The target is S-adenosylmethionine decarboxylase proenzyme from Chloroflexota.

Target sequence: MHLMIDGYTADRKLLWDQSRVKGFLETYPSKLGMTSISPPNVVSYKGSKETDWGISGVVLIAESHISVHTFPERNYLNVDIFSCKWFDPDKAEHEVSKLFGVQRTKSNLIERGIEYLTDDEAEEGMLIERLSLADNE

Starting nanobody, numbered sequentially along the chain: QVQLVESGGGLVQAGGSLRLSCTASGRTDSIDEMAWFRQAPGKEREFLATVFLDDGKMYYMDSVKGRFTISRDKGKNTVYLQMDSLKPEDTAVYYCTAYVYGYGFRAYWGQGTQVTVSS

Predicted starting complex, target first:
Amino acid sequence: MHLMIDGYTADRKLLWDQSRVKGFLETYPSKLGMTSISPPNVVSYKGSKETDWGISGVVLIAESHISVHTFPERNYLNVDIFSCKWFDPDKAEHEVSKLFGVQRTKSNLIERGIEYLTDDEAEEGMLIERLSLADNE
Amino acid sequence: QVQLVESGGGLVQAGGSLRLSCTASGRTDSIDEMAWFRQAPGKEREFLATVFLDDGKMYYMDSVKGRFTISRDKGKNTVYLQMDSLKPEDTAVYYCTAYVYGYGFRAYWGQGTQVTVSS
């Protein structure tokens, strides 16, 4: 499962909180029943364009990952949750919303890695992915 | 700074019911979410149910939806897991978890309570 969350009207102060991003990436793999293979990599970015400033982080899990990019000057973040295990996407959106003070989310859920499934599983997974992409367009 | 104690585990016949309790102590005003997990021998710990303490919103793992119910007692810092229609597959150690979102998003775990479902 690959859940992509866009969070709007997020709390700017929370989006600048590097320890909050790091804590999320350290803790969330275990909530999914997985273990990270290394500590998360979390950096702050302040390039030439202030609207791009923020915090970026990623944690690697065996065949999975979680990433966060915050844009405090836009009151916006994105979160990618790619998991080899099933998880509740509505719960994940709710947790991200509470953690970062998000007022409104837009999300996409896509099945990935379907080419390693049986023919029946691959066909079903590809259909779900196509429907998810059509909804977002 | 948060301590959790689970209770209510035991031996029960398949098709029966149990009610687990989890009582929080310490800095309980800082808790944002409380959840139940379980772990059977030789298996990974799995999520069962959660409740958010600010709005009362609840989520369940699909395999327990309709059989398990999470609830809370606001006055006693206690959450419950009502488990109905128990199956031998539900045999595990059941853990309570509390999540604090402030200052690095921390998880606190109880010591667990054993549930054994006989056929």

All structures and binding outcomes here are computed predictions, not laboratory measurements.

## Variant 1: Y59L and Y99M

Problem: The starting nanobody is the first parent, the design to beat. Its Y59, in CDR2, rests against target D90, K91 and H94, and its Y99, in CDR3, against target T27 and K31. Would I regret ordering Y59L with Y99M?

Solution: Probably; predicted binding gets much worse. The variant has no reliable placement on the target. At least one aromatic ring seems important, but the paired swaps cannot show which.

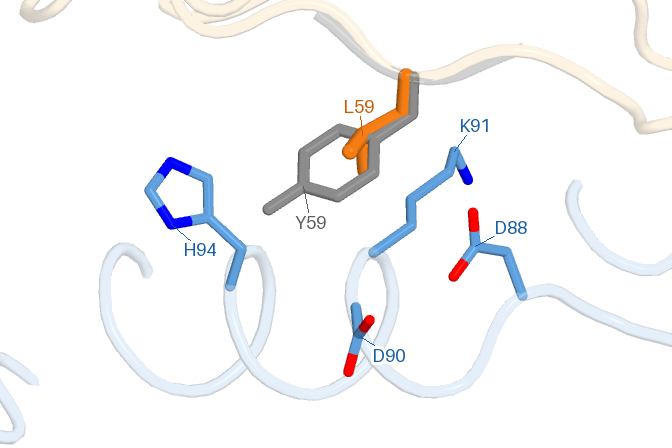
Y59L on the parent's pose near target D88, D90, K91 and H94, with the old side chain gray, the new one orange and target residues blue. In every panel, a dashed line is a polar contact in that particular model; the text counts only contacts that most of the models share.

## Variant 2: T50K

Problem: The binder's T50, in CDR2, lies against target K91. Would T50K help or hurt the interaction?

Solution: It is predicted to hurt badly. No convincing complex forms, perhaps because a long, positive side chain fits poorly beside a target lysine.

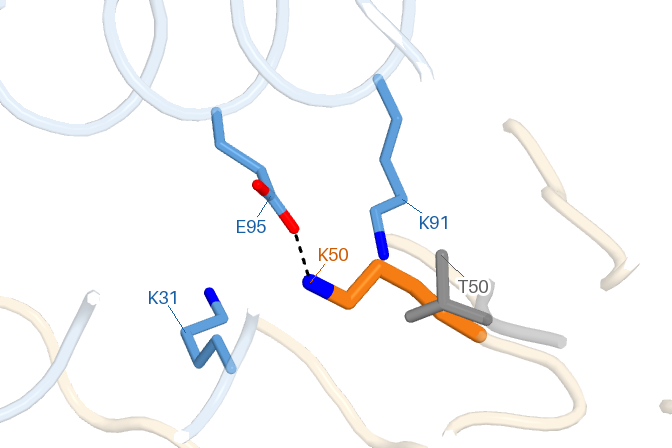
T50K with target K31, K91 and E95.

## Variant 3: F52Q and F105L

Problem: F52 in CDR2 contacts target H94 and E95. F105 in CDR3 nestles among target G23, F24, T27, K31 and L99, with a backbone hydrogen bond to T27. Categorise F52Q with F105L: affinity-enhancing, affinity-reducing or affinity-neutral?

Solution: Affinity-reducing, by prediction. Q52 keeps target H94 and hydrogen-bonds to K98. L105 keeps the backbone bond and gains target Y28, but loses G23 and F24. Binder D55 also loses its hydrogen bond to target H94, and binder Y59 its contact with target D90. Reduced aromatic packing at either swapped position could be responsible.

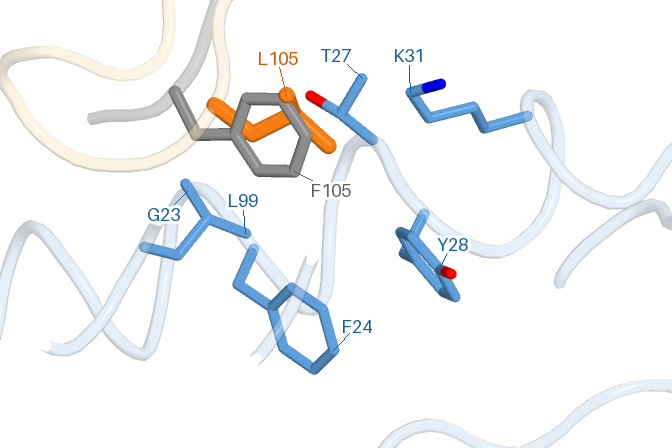
F105L with target G23, F24, T27, Y28, K31 and L99.

## Variant 4: E33D

Problem: E33 in CDR1 forms a salt bridge with target K31 but sits near the negative target E95. If the binder carried E33D, would its binding get stronger?

Solution: Yes, it is predicted to strengthen, and this variant becomes the parent. D33 keeps both the salt bridge and the like-charged neighbour, while binder F105 gains contact with target Y28. The shorter acid may hold the same charge pair while letting nearby residues settle closer.

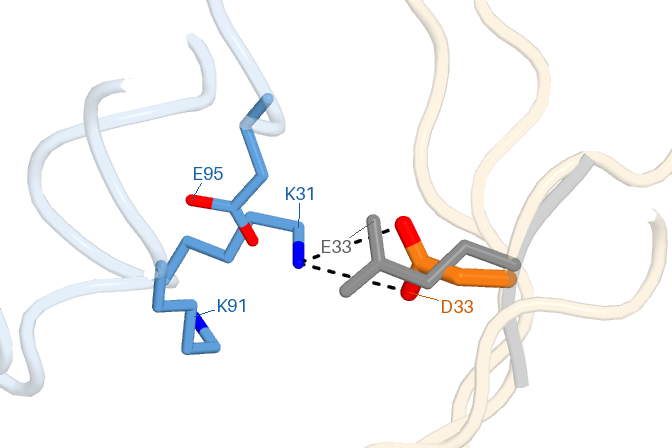
E33D with target K31, K91 and E95.

## Variant 5: G104Y

Problem: G104 in CDR3 only grazes target S19, R20, G23 and F24. Is G104Y a swap I'd regret ordering?

Solution: Not really; predicted binding is about the same, and the parent stays. Y104 lies against target S19 and G23 and hydrogen-bonds to E26, while binder G102 gains a backbone hydrogen bond to target R20. The contacts do not explain why these additions bring no benefit.

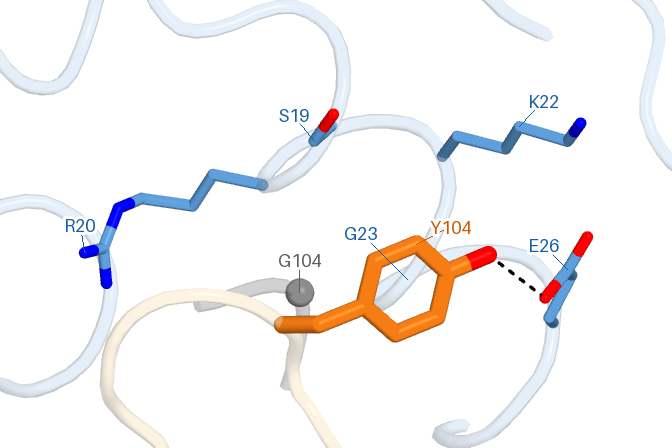
G104Y with target S19, R20, K22, G23 and E26.

## Variant 6: Y101H and F105N

Problem: Y101 in CDR3 leans on target K98 and L99 and makes a backbone hydrogen bond to R20. Binder F105 covers the target patch around F24, T27, Y28 and L99. Would Y101H with F105N help or hurt?

Solution: Hurt, and severely, in the prediction. The binder shifts to another pose, with H101 against target A10 and N105 brushing target E73. Smaller, polar side chains probably cannot anchor CDR3 on its largely hydrophobic patch, though neither swap is tested alone.

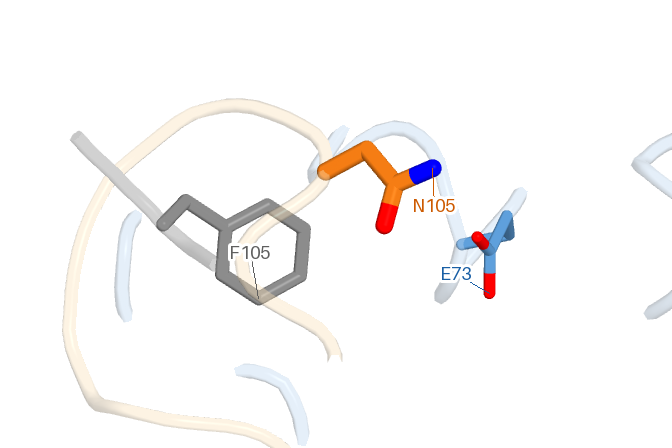
F105N with target E73, the parent overlaid on the variant's pose.

## Variant 7: T50G

Problem: The parent's T50 sits against target K91. Is T50G affinity-enhancing, affinity-reducing or affinity-neutral?

Solution: Strongly affinity-reducing, as computed, with no dependable binding pose. Glycine removes the side chain and loosens the backbone. Since lysine also fails, the position may need something close to threonine's size.

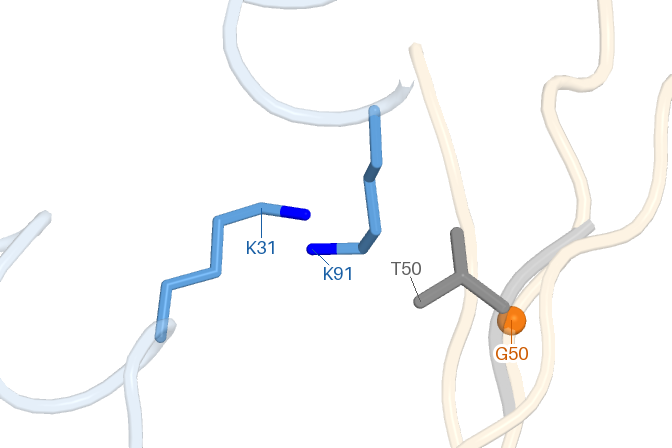
T50G on the parent's pose, with target K31 and K91.

## Variant 8: D54S and Y59R

Problem: In CDR2, D54 forms a salt bridge with target K98, and Y59 contacts target D90, K91 and H94. With D54S and Y59R, would binding get stronger?

Solution: No, it is expected to weaken sharply. No trustworthy complex emerges. Serine cannot supply the salt bridge, and arginine would bring positive charge near target K91; either could account for the loss.

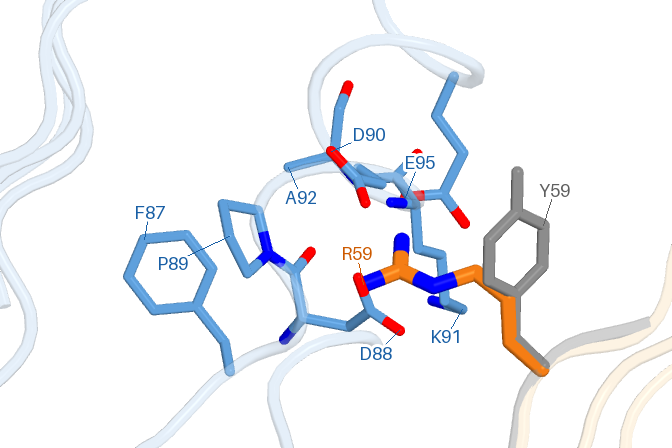
Y59R on the parent's pose, with target F87, D88, P89, D90, K91, A92 and E95.

## Variant 9: T50I

Problem: Binder T50 touches target K91, and isoleucine shares its branched shape. Would I regret ordering T50I?

Solution: Probably; modelled binding is far worse, and the binder's placement becomes uncertain. Branching is evidently not enough. Taken with lysine and glycine, this suggests that threonine's compact size, its hydroxyl or both matter.

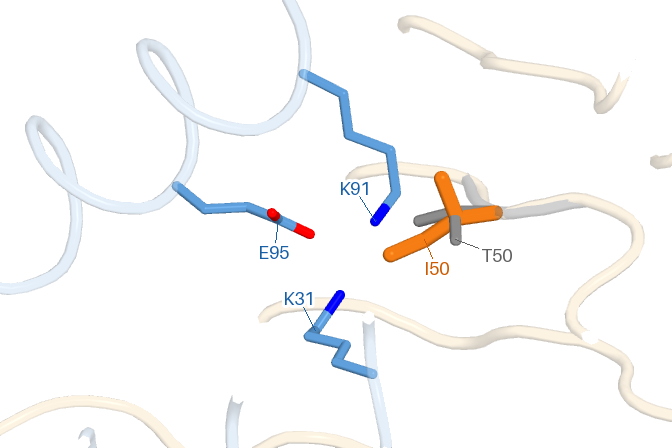
T50I on the parent's pose, with target K31, K91 and E95.

## Variant 10: G102E and Y103D

Problem: G102 and Y103 in CDR3 each make only glancing contact with target R20. Would G102E with Y103D help or hurt the interaction?

Solution: They are predicted to help, and both pass into the new parent. E102 still only brushes target R20, D103 has no lasting contact, and binder F105 loses target G23 and K31. A more negative loop may suit the positive R20 at a distance, but direct contacts do not explain the gain.

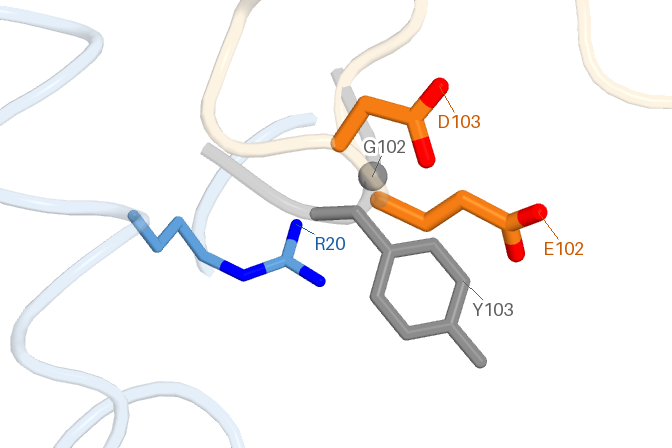
G102E and Y103D with target R20.

## Variant 11: Y59L and G104T

Problem: Binder Y59 now rests on target D90 and K91, while binder G104 skims target S19, R20, G23 and F24. Does Y59L with G104T count as affinity-enhancing, affinity-reducing or affinity-neutral?

Solution: Affinity-reducing, by a wide predicted margin. No reliable pose is found. Y59L also appears in variant 1, which makes the missing tyrosine the likelier cause without clearing G104T.

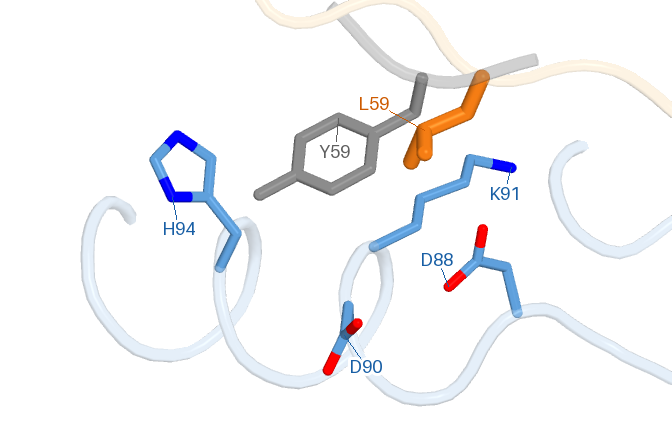
Y59L with target D88, D90, K91 and H94.

## Variant 12: Y59V and Y101F

Problem: Binder Y59 contacts target D90 and K91, and binder Y101 contacts target R20, K98 and L99. If the binder carried Y59V and Y101F, would it bind more strongly?

Solution: No, predicted binding falls steeply, leaving no credible arrangement of the complex. Y101F removes only a hydroxyl, whereas Y59V removes a whole ring, so suspicion again falls on position 59, though unproven.

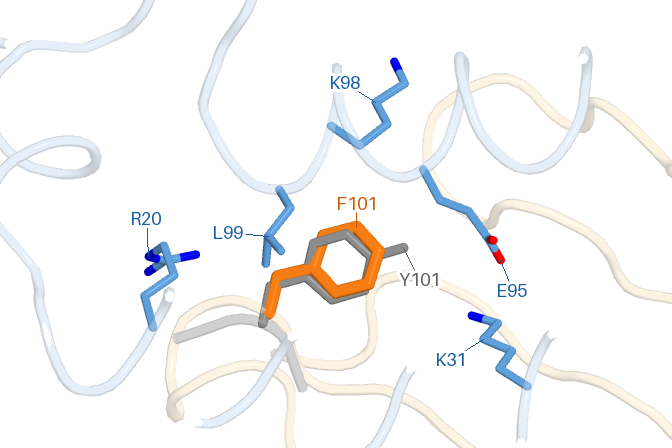
Y101F with target R20, K31, E95, K98 and L99.

## Variant 13: Y99E and E102W

Problem: In CDR3, Y99 presses against target T27 and K31, and E102 scarcely reaches target R20. Is Y99E with E102W an order I'd regret?

Solution: Probably; computed binding gets much worse. The variant finds no well-defined pose. Glutamate could in principle pair with target K31, but likely cannot replace the ring's packing. The bulky tryptophan may also disturb the loop.

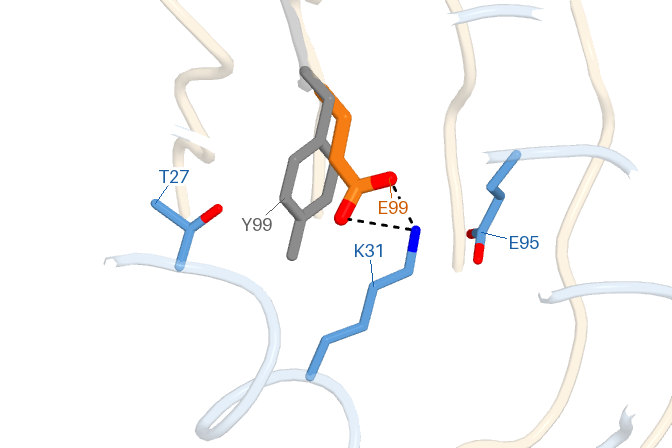
Y99E with target T27, K31 and E95.

## Variant 14: D55N and Y99E

Problem: In this parent, D55 in CDR2 lightly touches target H94 and K98, while binder Y99 lies on target T27 and K31. Would D55N with Y99E help or hurt?

Solution: The pair is predicted to hurt greatly, again without a dependable pose. Y99E is shared with variant 13 and is the natural suspect, although removing a negative charge near target K98 may contribute.

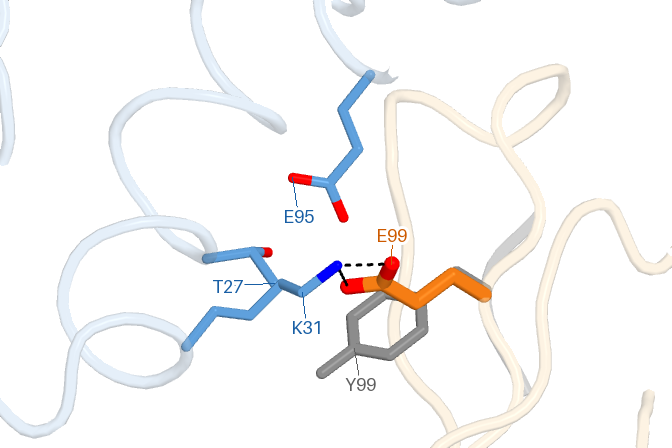
Y99E beside target T27, K31 and E95.

## Variant 15: Y101K and A107F

Problem: In CDR3, Y101 meets target K98 and L99 and has a backbone bond to R20, while A107 just reaches target T27. Is Y101K with A107F affinity-enhancing, affinity-reducing or affinity-neutral?

Solution: Heavily affinity-reducing, in the prediction. The binder repositions, with K101 on target A10 and F107 on target E73. Variant 6 also moves when Y101 is replaced, suggesting that this tyrosine helps set the pose. Crowding by F107 remains possible.

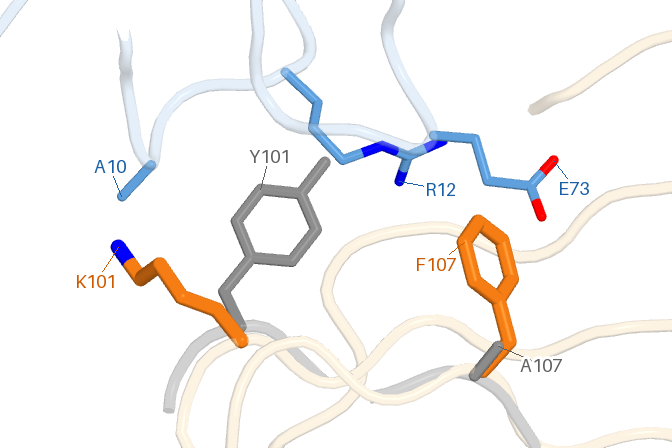
Y101K and A107F with target A10, R12 and E73, the parent overlaid on the variant's pose.

## Variant 16: Y99H

Problem: Binder Y99 spans target T27 and K31. If the binder carried Y99H alone, would binding get stronger?

Solution: No, it is predicted to become far weaker. H99 keeps target K31 but loses T27, although binder F105 regains target G23 and K31. This swap isolates position 99, and the need for a large aromatic ring would fit the methionine and glutamate variants too.

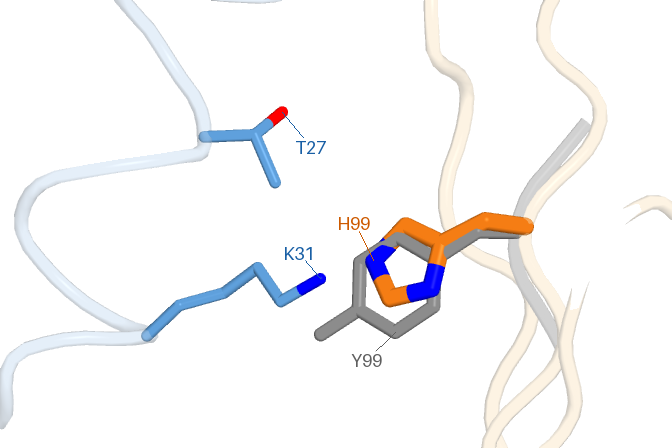
Y99H with target T27 and K31.

## Variant 17: F52I and G104D

Problem: Binder F52 now contacts target H94, E95 and K98, while binder G104 grazes target S19, R20, G23 and F24. Would I regret ordering F52I with G104D?

Solution: No, predicted binding improves, and this becomes the parent. I52 keeps only target E95, while D104 settles against target S19 and R20 despite the nearby negative D17. Binder T50 gains target K31, and binder F37 and M61 lose target K31 and W86, respectively. An acid beside R20 may help, as may a smaller hydrophobic residue at 52, but their effects cannot be separated.

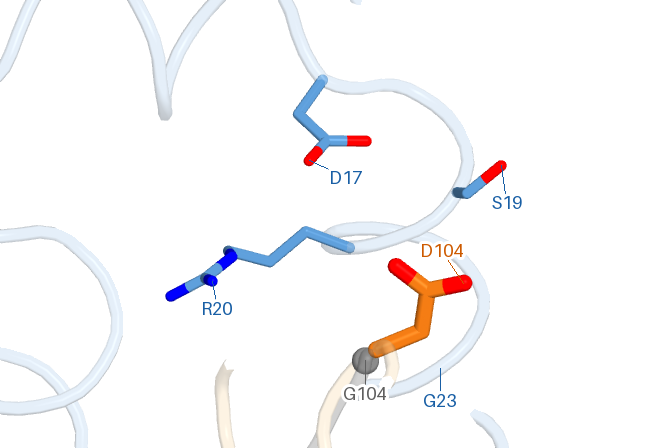
G104D with target D17, S19, R20 and G23.

## Variant 18: D104V and F105L

Problem: Binder D104 rests on target S19 and R20. Binder F105 contacts target F24, T27, Y28 and L99, with a backbone bond to T27. Would D104V with F105L help or hurt?

Solution: Hurt, with a large predicted loss, so the parent stays. V104 loses target R20 and L105 loses target L99. Elsewhere, binder F47 and T50 release target K31, binder I52 shifts from target E95 to H94, and binder D32 gains a salt bridge with target K98. A looser CDR3 grip probably outweighs the gains, and either swap could cause it.

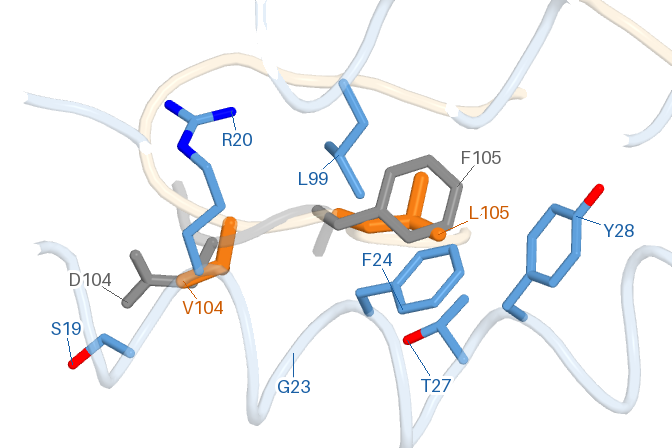
F105L and D104V with target S19, R20, G23, F24, T27, Y28 and L99.

## The resulting design

The best design is variant 17, which carries E33D, F52I, G102E, Y103D and G104D and is predicted to bind far better than the starting nanobody.

Its sequence: QVQLVESGGGLVQAGGSLRLSCTASGRTDSIDDMAWFRQAPGKEREFLATVILDDGKMYYMDSVKGRFTISRDKGKNTVYLQMDSLKPEDTAVYYCTAYVYEDDFRAYWGQGTQVTVSS

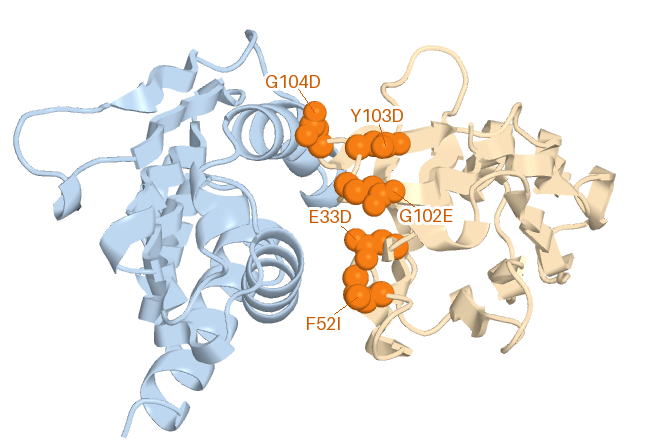
The whole final complex, with the target pale blue, the binder pale orange and side chains that differ from the start as orange spheres.

The predictions favor aromatic side chains against this target's helices: binder Y59 on target D90, K91 and H94; binder Y99 on target T27 and K31; binder Y101 on target K98 and L99; and binder F105 on target F24, T27, Y28 and L99. Only Y99 is tested alone, so the case for the others rests on paired swaps. At binder position 50, threonine is favored over all three alternatives tried, while position 52 accepts isoleucine, at least alongside D104.

Around this core, the predictions favor acids facing the target's positive residues: a short binder D33 for target K31, binder D54 and D55 for target K98, and an acidic binder stretch at 102 to 104 near target R20. They argue against replacing T50, trading the four aromatic anchors for smaller or charged residues, and placing positive side chains beside the target's lysines.